# Designing a minibinder against an acyl carrier protein

The binder covers a largely helical face of its target, the acyl carrier protein of the Bacillus cereus group. This surface mixes hydrophobic side chains with acidic and other polar ones, and loops run along its edges.

Target sequence: MNSIISEKISYKEVQEVLIAVIKKETYLDEVKLDSTLQNLDIDSLLFAEILVNVQNEFDQDIEIEKYLAKEVSSPTVKNVVEALYKALNV

Starting binder, 73 residues: SFLTEGERKALRRKMVMAILIELQNVKDPDEYEVWMLFFKIGKKYVKYLQKLGRDLDEEESRKKLKEIIKEVQ

Backbone model:
Amino acid sequence: MNSIISEKISYKEVQEVLIAVIKKETYLDEVKLDSTLQNLDIDSLLFAEILVNVQNEFDQDIEIEKYLAKEVSSPTVKNVVEALYKALNV
Amino acid sequence: SFLTEGERKALRRKMVMAILIELQNVKDPDEYEVWMLFFKIGKKYVKYLQKLGRDLDEEESRKKLKEIIKEVQ
Repeated sequence: MNSIISEKISYKEVQEVLIAVIKKETYLDEVKLDSTLQNLDIDSLLFAEILVNVQNEFDQDIEIEKYLAKEVSSPTVKNVVEALYKALNV
Repeated sequence: SFLTEGERKALRRKMVMAILIELQNVKDPDEYEVWMLFFKIGKKYVKYLQKLGRDLDEEESRKKLKEIIKEVQ
């Protein structure tokens, strides 16, 4: 039984939620962590919808922007998991 | 997904127009900056639509996008 006081969200839960939302929104059967958003045909607006749905799952606003690296042309799913994890555990 | 593919395309067109109107002196941004701008505006707009529970007409959409673009700046 998880503690009712704990609000920390595990890395594994963040990963599972993100992948589930991506699968739902893209209709893909499988989403690999090393795939880029571009490889998955996820443009900025679809990504916005994905993020809103992730926020709904965790019932909080997530300012992921601060944690996404600018240096890459398209983040991988793993990059997004890491950014979400950091943003959720501020 | 709250928006259909066609609704997303229409929203993107509305966002392009609102950005051109509100951000007339924007420097030549790279692809990442444009992508991130559309993401930020889109996230706020979609969240608003989901809370509202209905779509916006043209005038409502224009006013809301103007408001969001100023907030994101």

The structures and binding effects described here come from computation, not from experiment.

Initially, the binder's second helix lays Trp35 and Phe39 against the target's Phe47 and its neighbours, while binder Lys43 pairs with target Glu65. The first helix and the loop before it meet target Leu45 and Glu49.

Each step makes two substitutions in the working design, the best so far, and is compared with it. Substitutions always refer to the binder.

## Step 1: Phe39→Met and Lys43→Arg

This variant is predicted to lose affinity. Met39, in the second helix, keeps most of the ring's hydrophobic contacts and reaches target Ser44, but gives up Ile64. Arg43 preserves the salt bridge to target Glu65 and the hydrogen bond to the Ile62 backbone. Similar chemistry may still fit less well, and the pair is dropped.

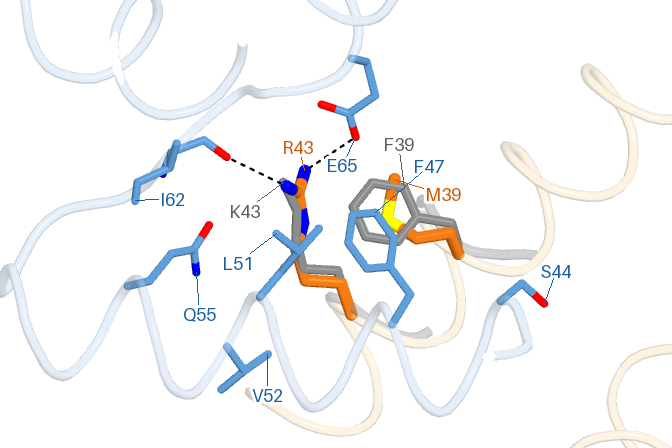
Phe39→Met and Lys43→Arg near target Phe47, Leu51 and Glu65, with old side chains gray, new ones orange and target residues blue. Dashes in these pictures mark polar contacts in a single prediction; the text goes by what most predictions agree on, which may be fewer bonds.

## Step 2: Glu33→Trp and Trp35→His

With these installed, the binder is expected to be far inferior, and no reliable placement on the target emerges. Glu33 has no lasting contact, but Trp35 rests against target Leu37, Ser44 and Phe47. A smaller, more polar histidine plausibly covers that patch poorly, though Trp33 may also contribute.

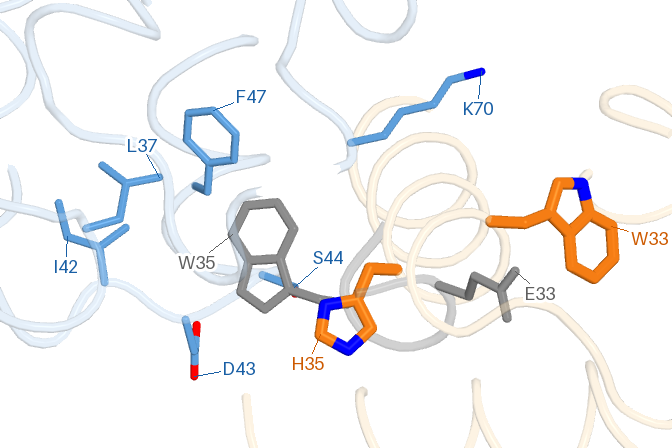
Glu33→Trp and Trp35→His, with target Leu37, Ser44, Phe47 and Lys70.

## Step 3: Tyr32→Trp and Lys47→Gln

The pair is a predicted gain for binding. Tyr32 meets only target Lys70, whereas the broader tryptophan also reaches Leu68 and Pro75 in the same loop. Farther along the second helix, Gln47 replaces a salt bridge to target Asp61 with a hydrogen bond and contacts Val52. Binder Lys43 also gains a hydrogen bond to target Gln55. Either substitution could be responsible, and both enter the working design.

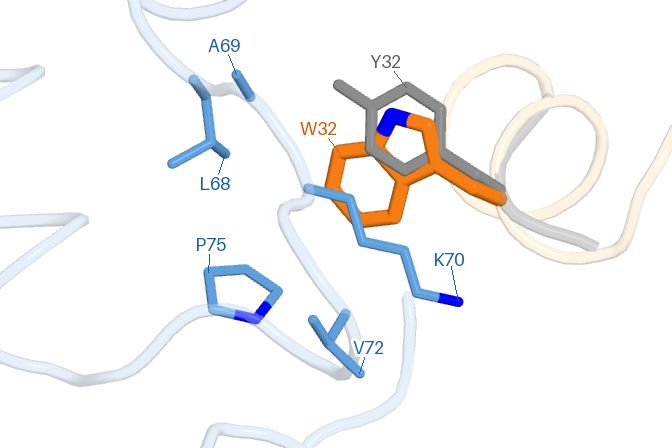
Tyr32→Trp beside target Leu68, Lys70 and Pro75.

## Step 4: Arg12→His and Phe38→Met

Predicted affinity stays about level. His12, in the first helix, loses arginine's salt bridge to target Asp43 and hydrogen bond to Ser44, and only grazes Leu45. Position 38 skims target Ser44 and Leu45 with either side chain. The lost polar contacts apparently matter little here, but without a gain the working design stands.

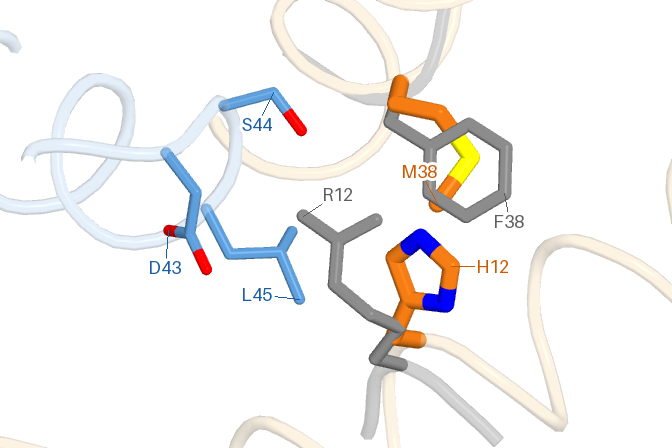
Arg12→His and Phe38→Met near target Asp43, Ser44 and Leu45.

## Step 5: Arg8→Met and Lys43→Ile

With these in place, the modelled binder is much weaker. Met8 contacts target Leu45 but cannot keep arginine's salt bridge to Glu49. Ile43 lies against target Ala48 and Leu51, abandoning lysine's bonds to Gln55, Ile62 and Glu65. Hydrophobic contact seems a poor exchange for positive charge on this acidic surface.

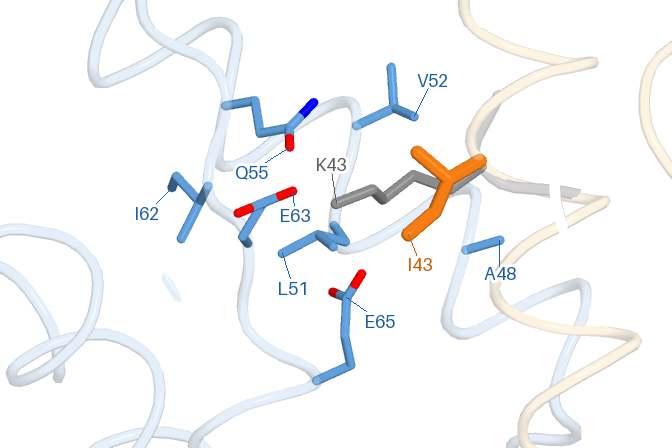
Lys43→Ile among target Ala48, Leu51, Gln55, Ile62 and Glu65.

## Step 6: Trp35→Leu and Gln50→Tyr

This combination is a large computed loss for binding and leaves the binder's position uncertain. It removes both the tryptophan covering target Leu37, Asp43, Ser44 and Phe47 and the glutamine that hydrogen-bonds to Asn56. Together with step 2, it suggests that position 35 needs a large ring, although neither step isolates that position.

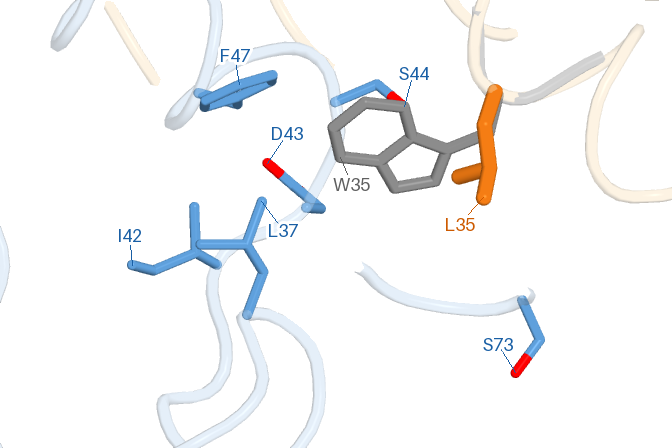
Trp35→Leu near target Leu37, Asp43, Ser44 and Phe47.

## Step 7: Leu3→Ile and Lys43→Glu

The variant shows a steep fall in predicted affinity. Ile3, in the opening loop, still touches target Glu49 but loses the backbone hydrogen bond to it. Glu43 forfeits lysine's polar bonds and puts a negative charge beside target Glu65, so repulsion probably adds to the cost.

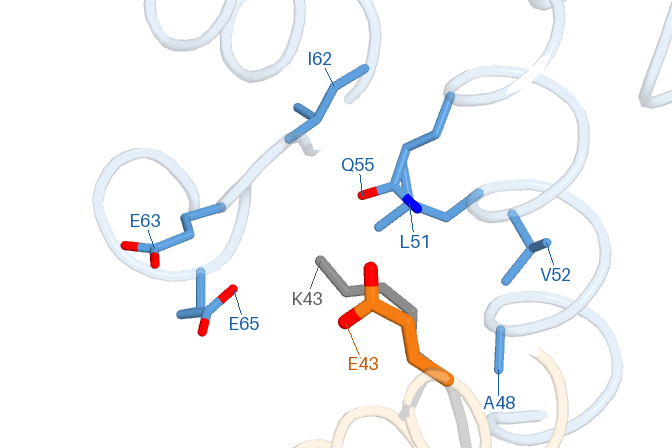
Lys43→Glu near target Gln55, Ile62 and Glu65.

## Step 8: Trp32→Tyr and Phe38→His

Carrying these substitutions, the binder is predicted to be inferior. Tyr32 retains target Lys70 but loses Leu68 and Pro75, while His38 only brushes Ser44. Binder Phe39 also loses contact with target Glu65. Reduced loop coverage might matter, but so might placing a polar ring at position 38.

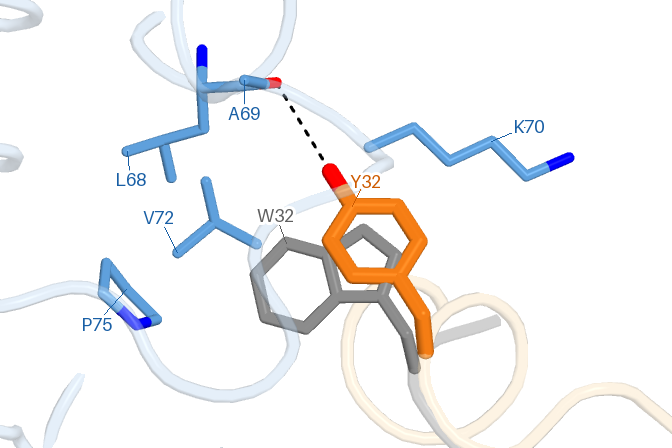
Trp32→Tyr beside target Leu68, Lys70 and Pro75.

## Step 9: Met17→Arg and Ala18→Pro

The pair is a modelled gain for binding and is carried forward. Neither position, both in the first helix, contacts the target consistently before or after, so contacts do not explain the result. Proline often bends a helix and arginine adds positive charge, which makes an indirect effect conceivable.

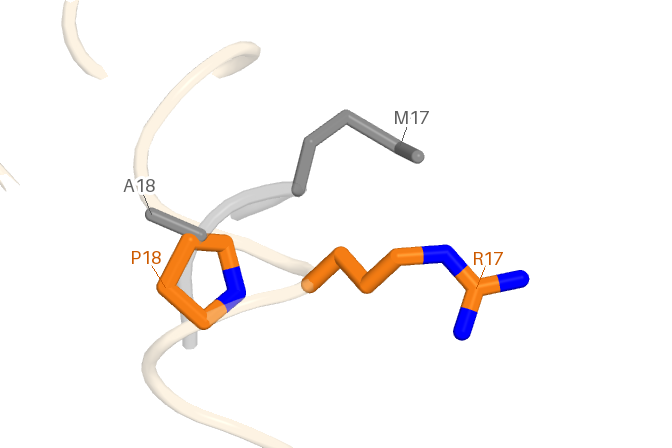
Met17→Arg and Ala18→Pro, with no target residue close enough to be drawn.

## Step 10: Leu11→Phe and Phe39→Leu

Predicted affinity drops sharply. Phe11 loses the contact that leucine makes with target Leu45. Leu39 keeps target Phe47, Ala48 and Leu51 but misses Ile64, as methionine does in step 1. Smaller, nonaromatic side chains may underfill this hydrophobic site.

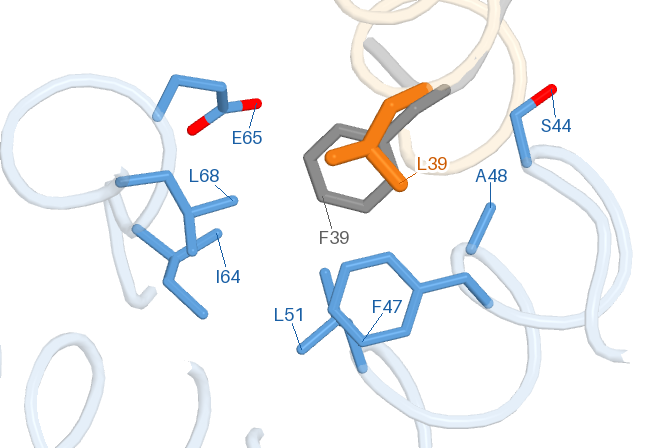
Phe39→Leu among target Phe47, Ala48, Leu51 and Ile64.

## Step 11: Phe2→Ile and Leu3→Trp

With these installed, the binder is expected to be far weaker. Yet Trp3 preserves leucine's contact and backbone hydrogen bond with target Glu49, and Ile2 gains a backbone hydrogen bond where phenylalanine only grazes that residue. The contacts leave this loss unexplained.

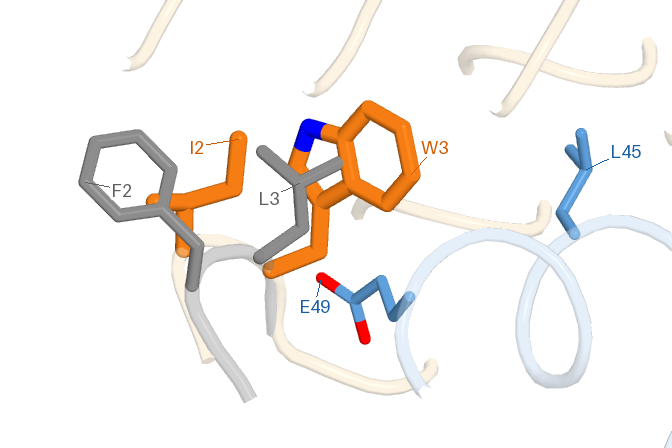
Phe2→Ile and Leu3→Trp near target Leu45 and Glu49.

## Step 12: Arg8→Tyr and Met36→His

These substitutions are a heavy predicted loss for binding. Arg8 lies along target Leu45 and Leu46 and forms a salt bridge with Glu49, whereas Tyr8 makes no persistent contact. His36 gives up methionine's contact with target Glu65 and merely skims Lys70. Both helices lose some hold, so the cost may be shared.

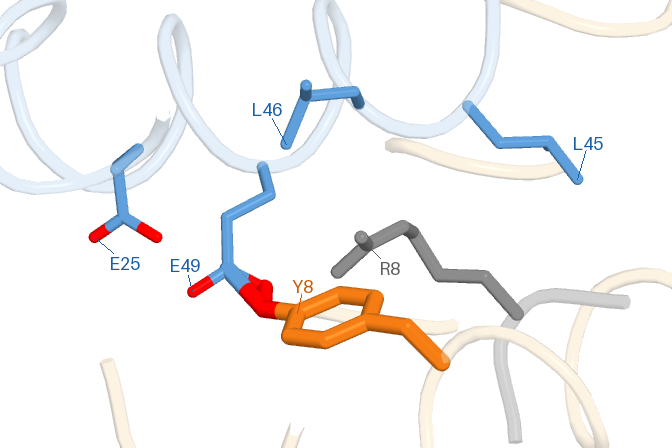
Arg8→Tyr near target Leu45, Leu46 and Glu49.

## Step 13: Arg8→Asp and Lys43→Gly

Computed affinity falls greatly, and the complex cannot be modelled with confidence. Aspartate reverses the charge that pairs with target Glu49. Glycine removes the side chain that bonds to target Gln55 and the Ile62 backbone, and it also tends to destabilize helices. Any of these effects could contribute.

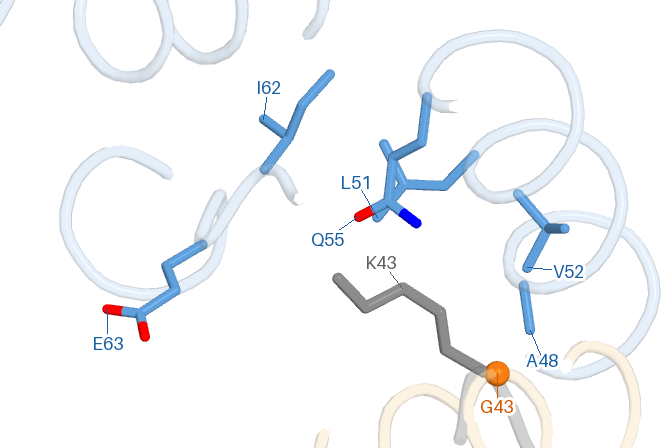
Lys43→Gly near target Ala48, Gln55 and Ile62.

## Step 14: Gln24→Met and Val46→Leu

With this pair, the binder is predicted to be superior, and both substitutions are kept. Position 24 has no regular target contact in either form. In the second helix, Val46 touches only target Val52, while the longer leucine also reaches Ala48 and Glu49. Binder Met36 and Lys43 gain contacts with target Leu68 and Leu51 respectively, though Trp32 loses Lys70. Fuller packing is a plausible cause, but Met24 cannot be excluded.

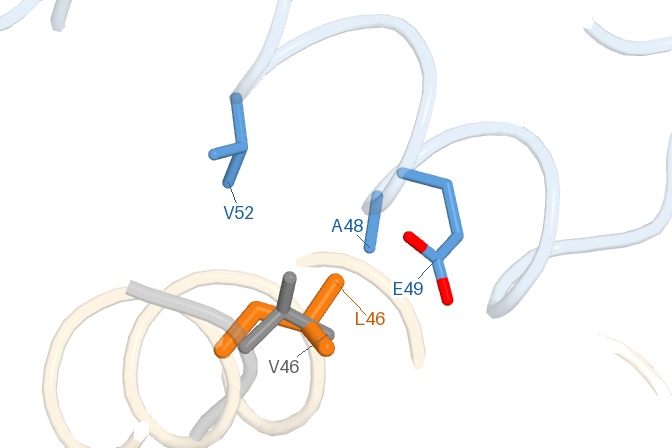
Val46→Leu against target Ala48, Glu49 and Val52.

## Step 15: Leu20→Val and Phe39→Trp

The combination is a major modelled loss for binding. Val20 loses a marginal contact with target Leu45. Trp39 keeps phenylalanine's partners and adds target Ser44 and Leu68, but binder Met36 loses Leu68, and Lys43 loses both Leu51 and its salt bridge to Glu65. The larger ring may crowd its neighbours: touching more of the target need not mean fitting better.

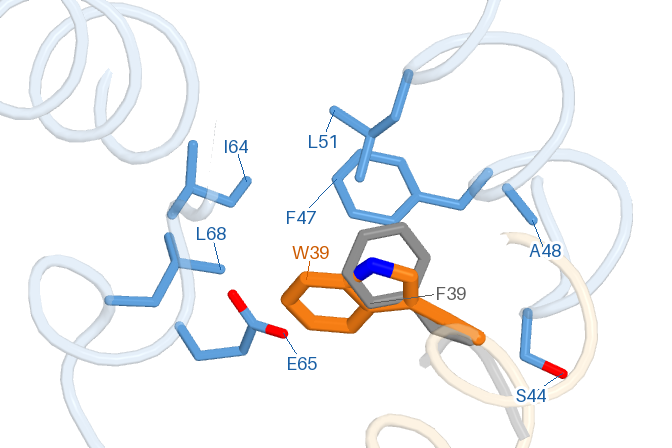
Phe39→Trp among target Phe47, Leu51, Ile64, Glu65 and Leu68.

## Step 16: Trp32→Ser and Gln47→Ile

Predicted affinity is roughly unchanged, and the pair is not adopted. Trp32 now hydrogen-bonds to the backbone of target Glu71 and lies against Ser74 and Pro75, all of which serine loses. Ile47 gives up the hydrogen bond to target Asp61 and only lightly meets Val52 and Gln55. These contacts appear dispensable here, which cautions against crediting tryptophan alone for the results of steps 3 and 8.

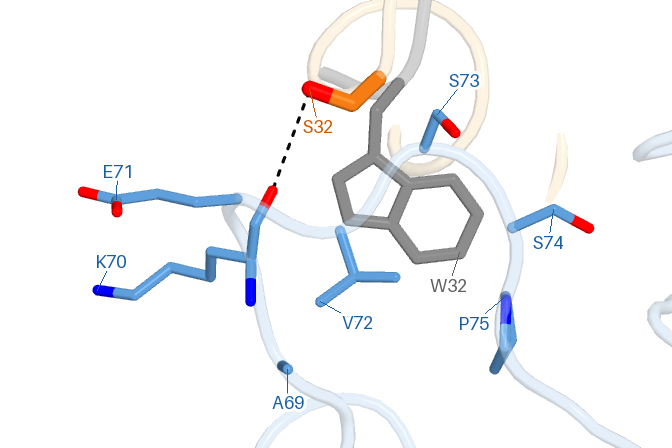
Trp32→Ser beside target Glu71, Ser74 and Pro75.

## The resulting design

The best design is the one from step 14, which carries Met17→Arg, Ala18→Pro, Gln24→Met, Tyr32→Trp, Val46→Leu and Lys47→Gln. It is predicted to bind far better than the starting design, with a confidently modelled interface.

Final binder: SFLTEGERKALRRKMVRPILIELMNVKDPDEWEVWMLFFKIGKKYLQYLQKLGRDLDEEESRKKLKEIIKEVQ

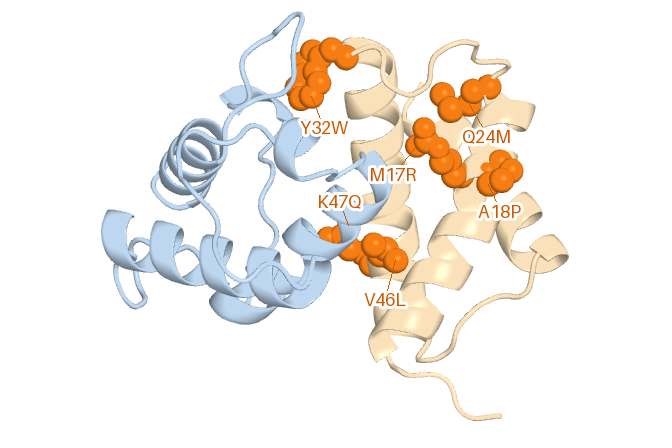
The whole final complex, with the target pale blue, the binder pale orange and side chains that differ from the start as orange spheres.

## What this target wants from a binder

Because the substitutions come in pairs, each preference is an inference. The predictions favor a hydrophobic core on the binder's second helix: Trp35 over target Leu37 and Phe47, Phe39 against Phe47, Leu51 and Ile64, and Leu46 across Ala48 and Val52. Variants with a smaller side chain at 35, or with a smaller or larger one at 39, all fare worse.

They also favor lysine at binder position 43, where it can reach target Gln55, Glu65 and the Ile62 backbone. Hydrophobic or acidic residues and glycine are best avoided there, and even arginine shows no advantage.

The first helix seems to need positive charge near target Glu49 and hydrophobic contact with Leu45. Every variant replacing binder Arg8 fares far worse, although in the final model Arg12 and Arg13 form the salt bridges to Glu49 and Lys9 pairs with Glu25, so the exact arrangement is uncertain.

Binder positions 32 and 47 appear more tolerant. Overall, the predictions favor closely fitted hydrophobic side chains at the centre, flanked by basic ones that meet the target's glutamates.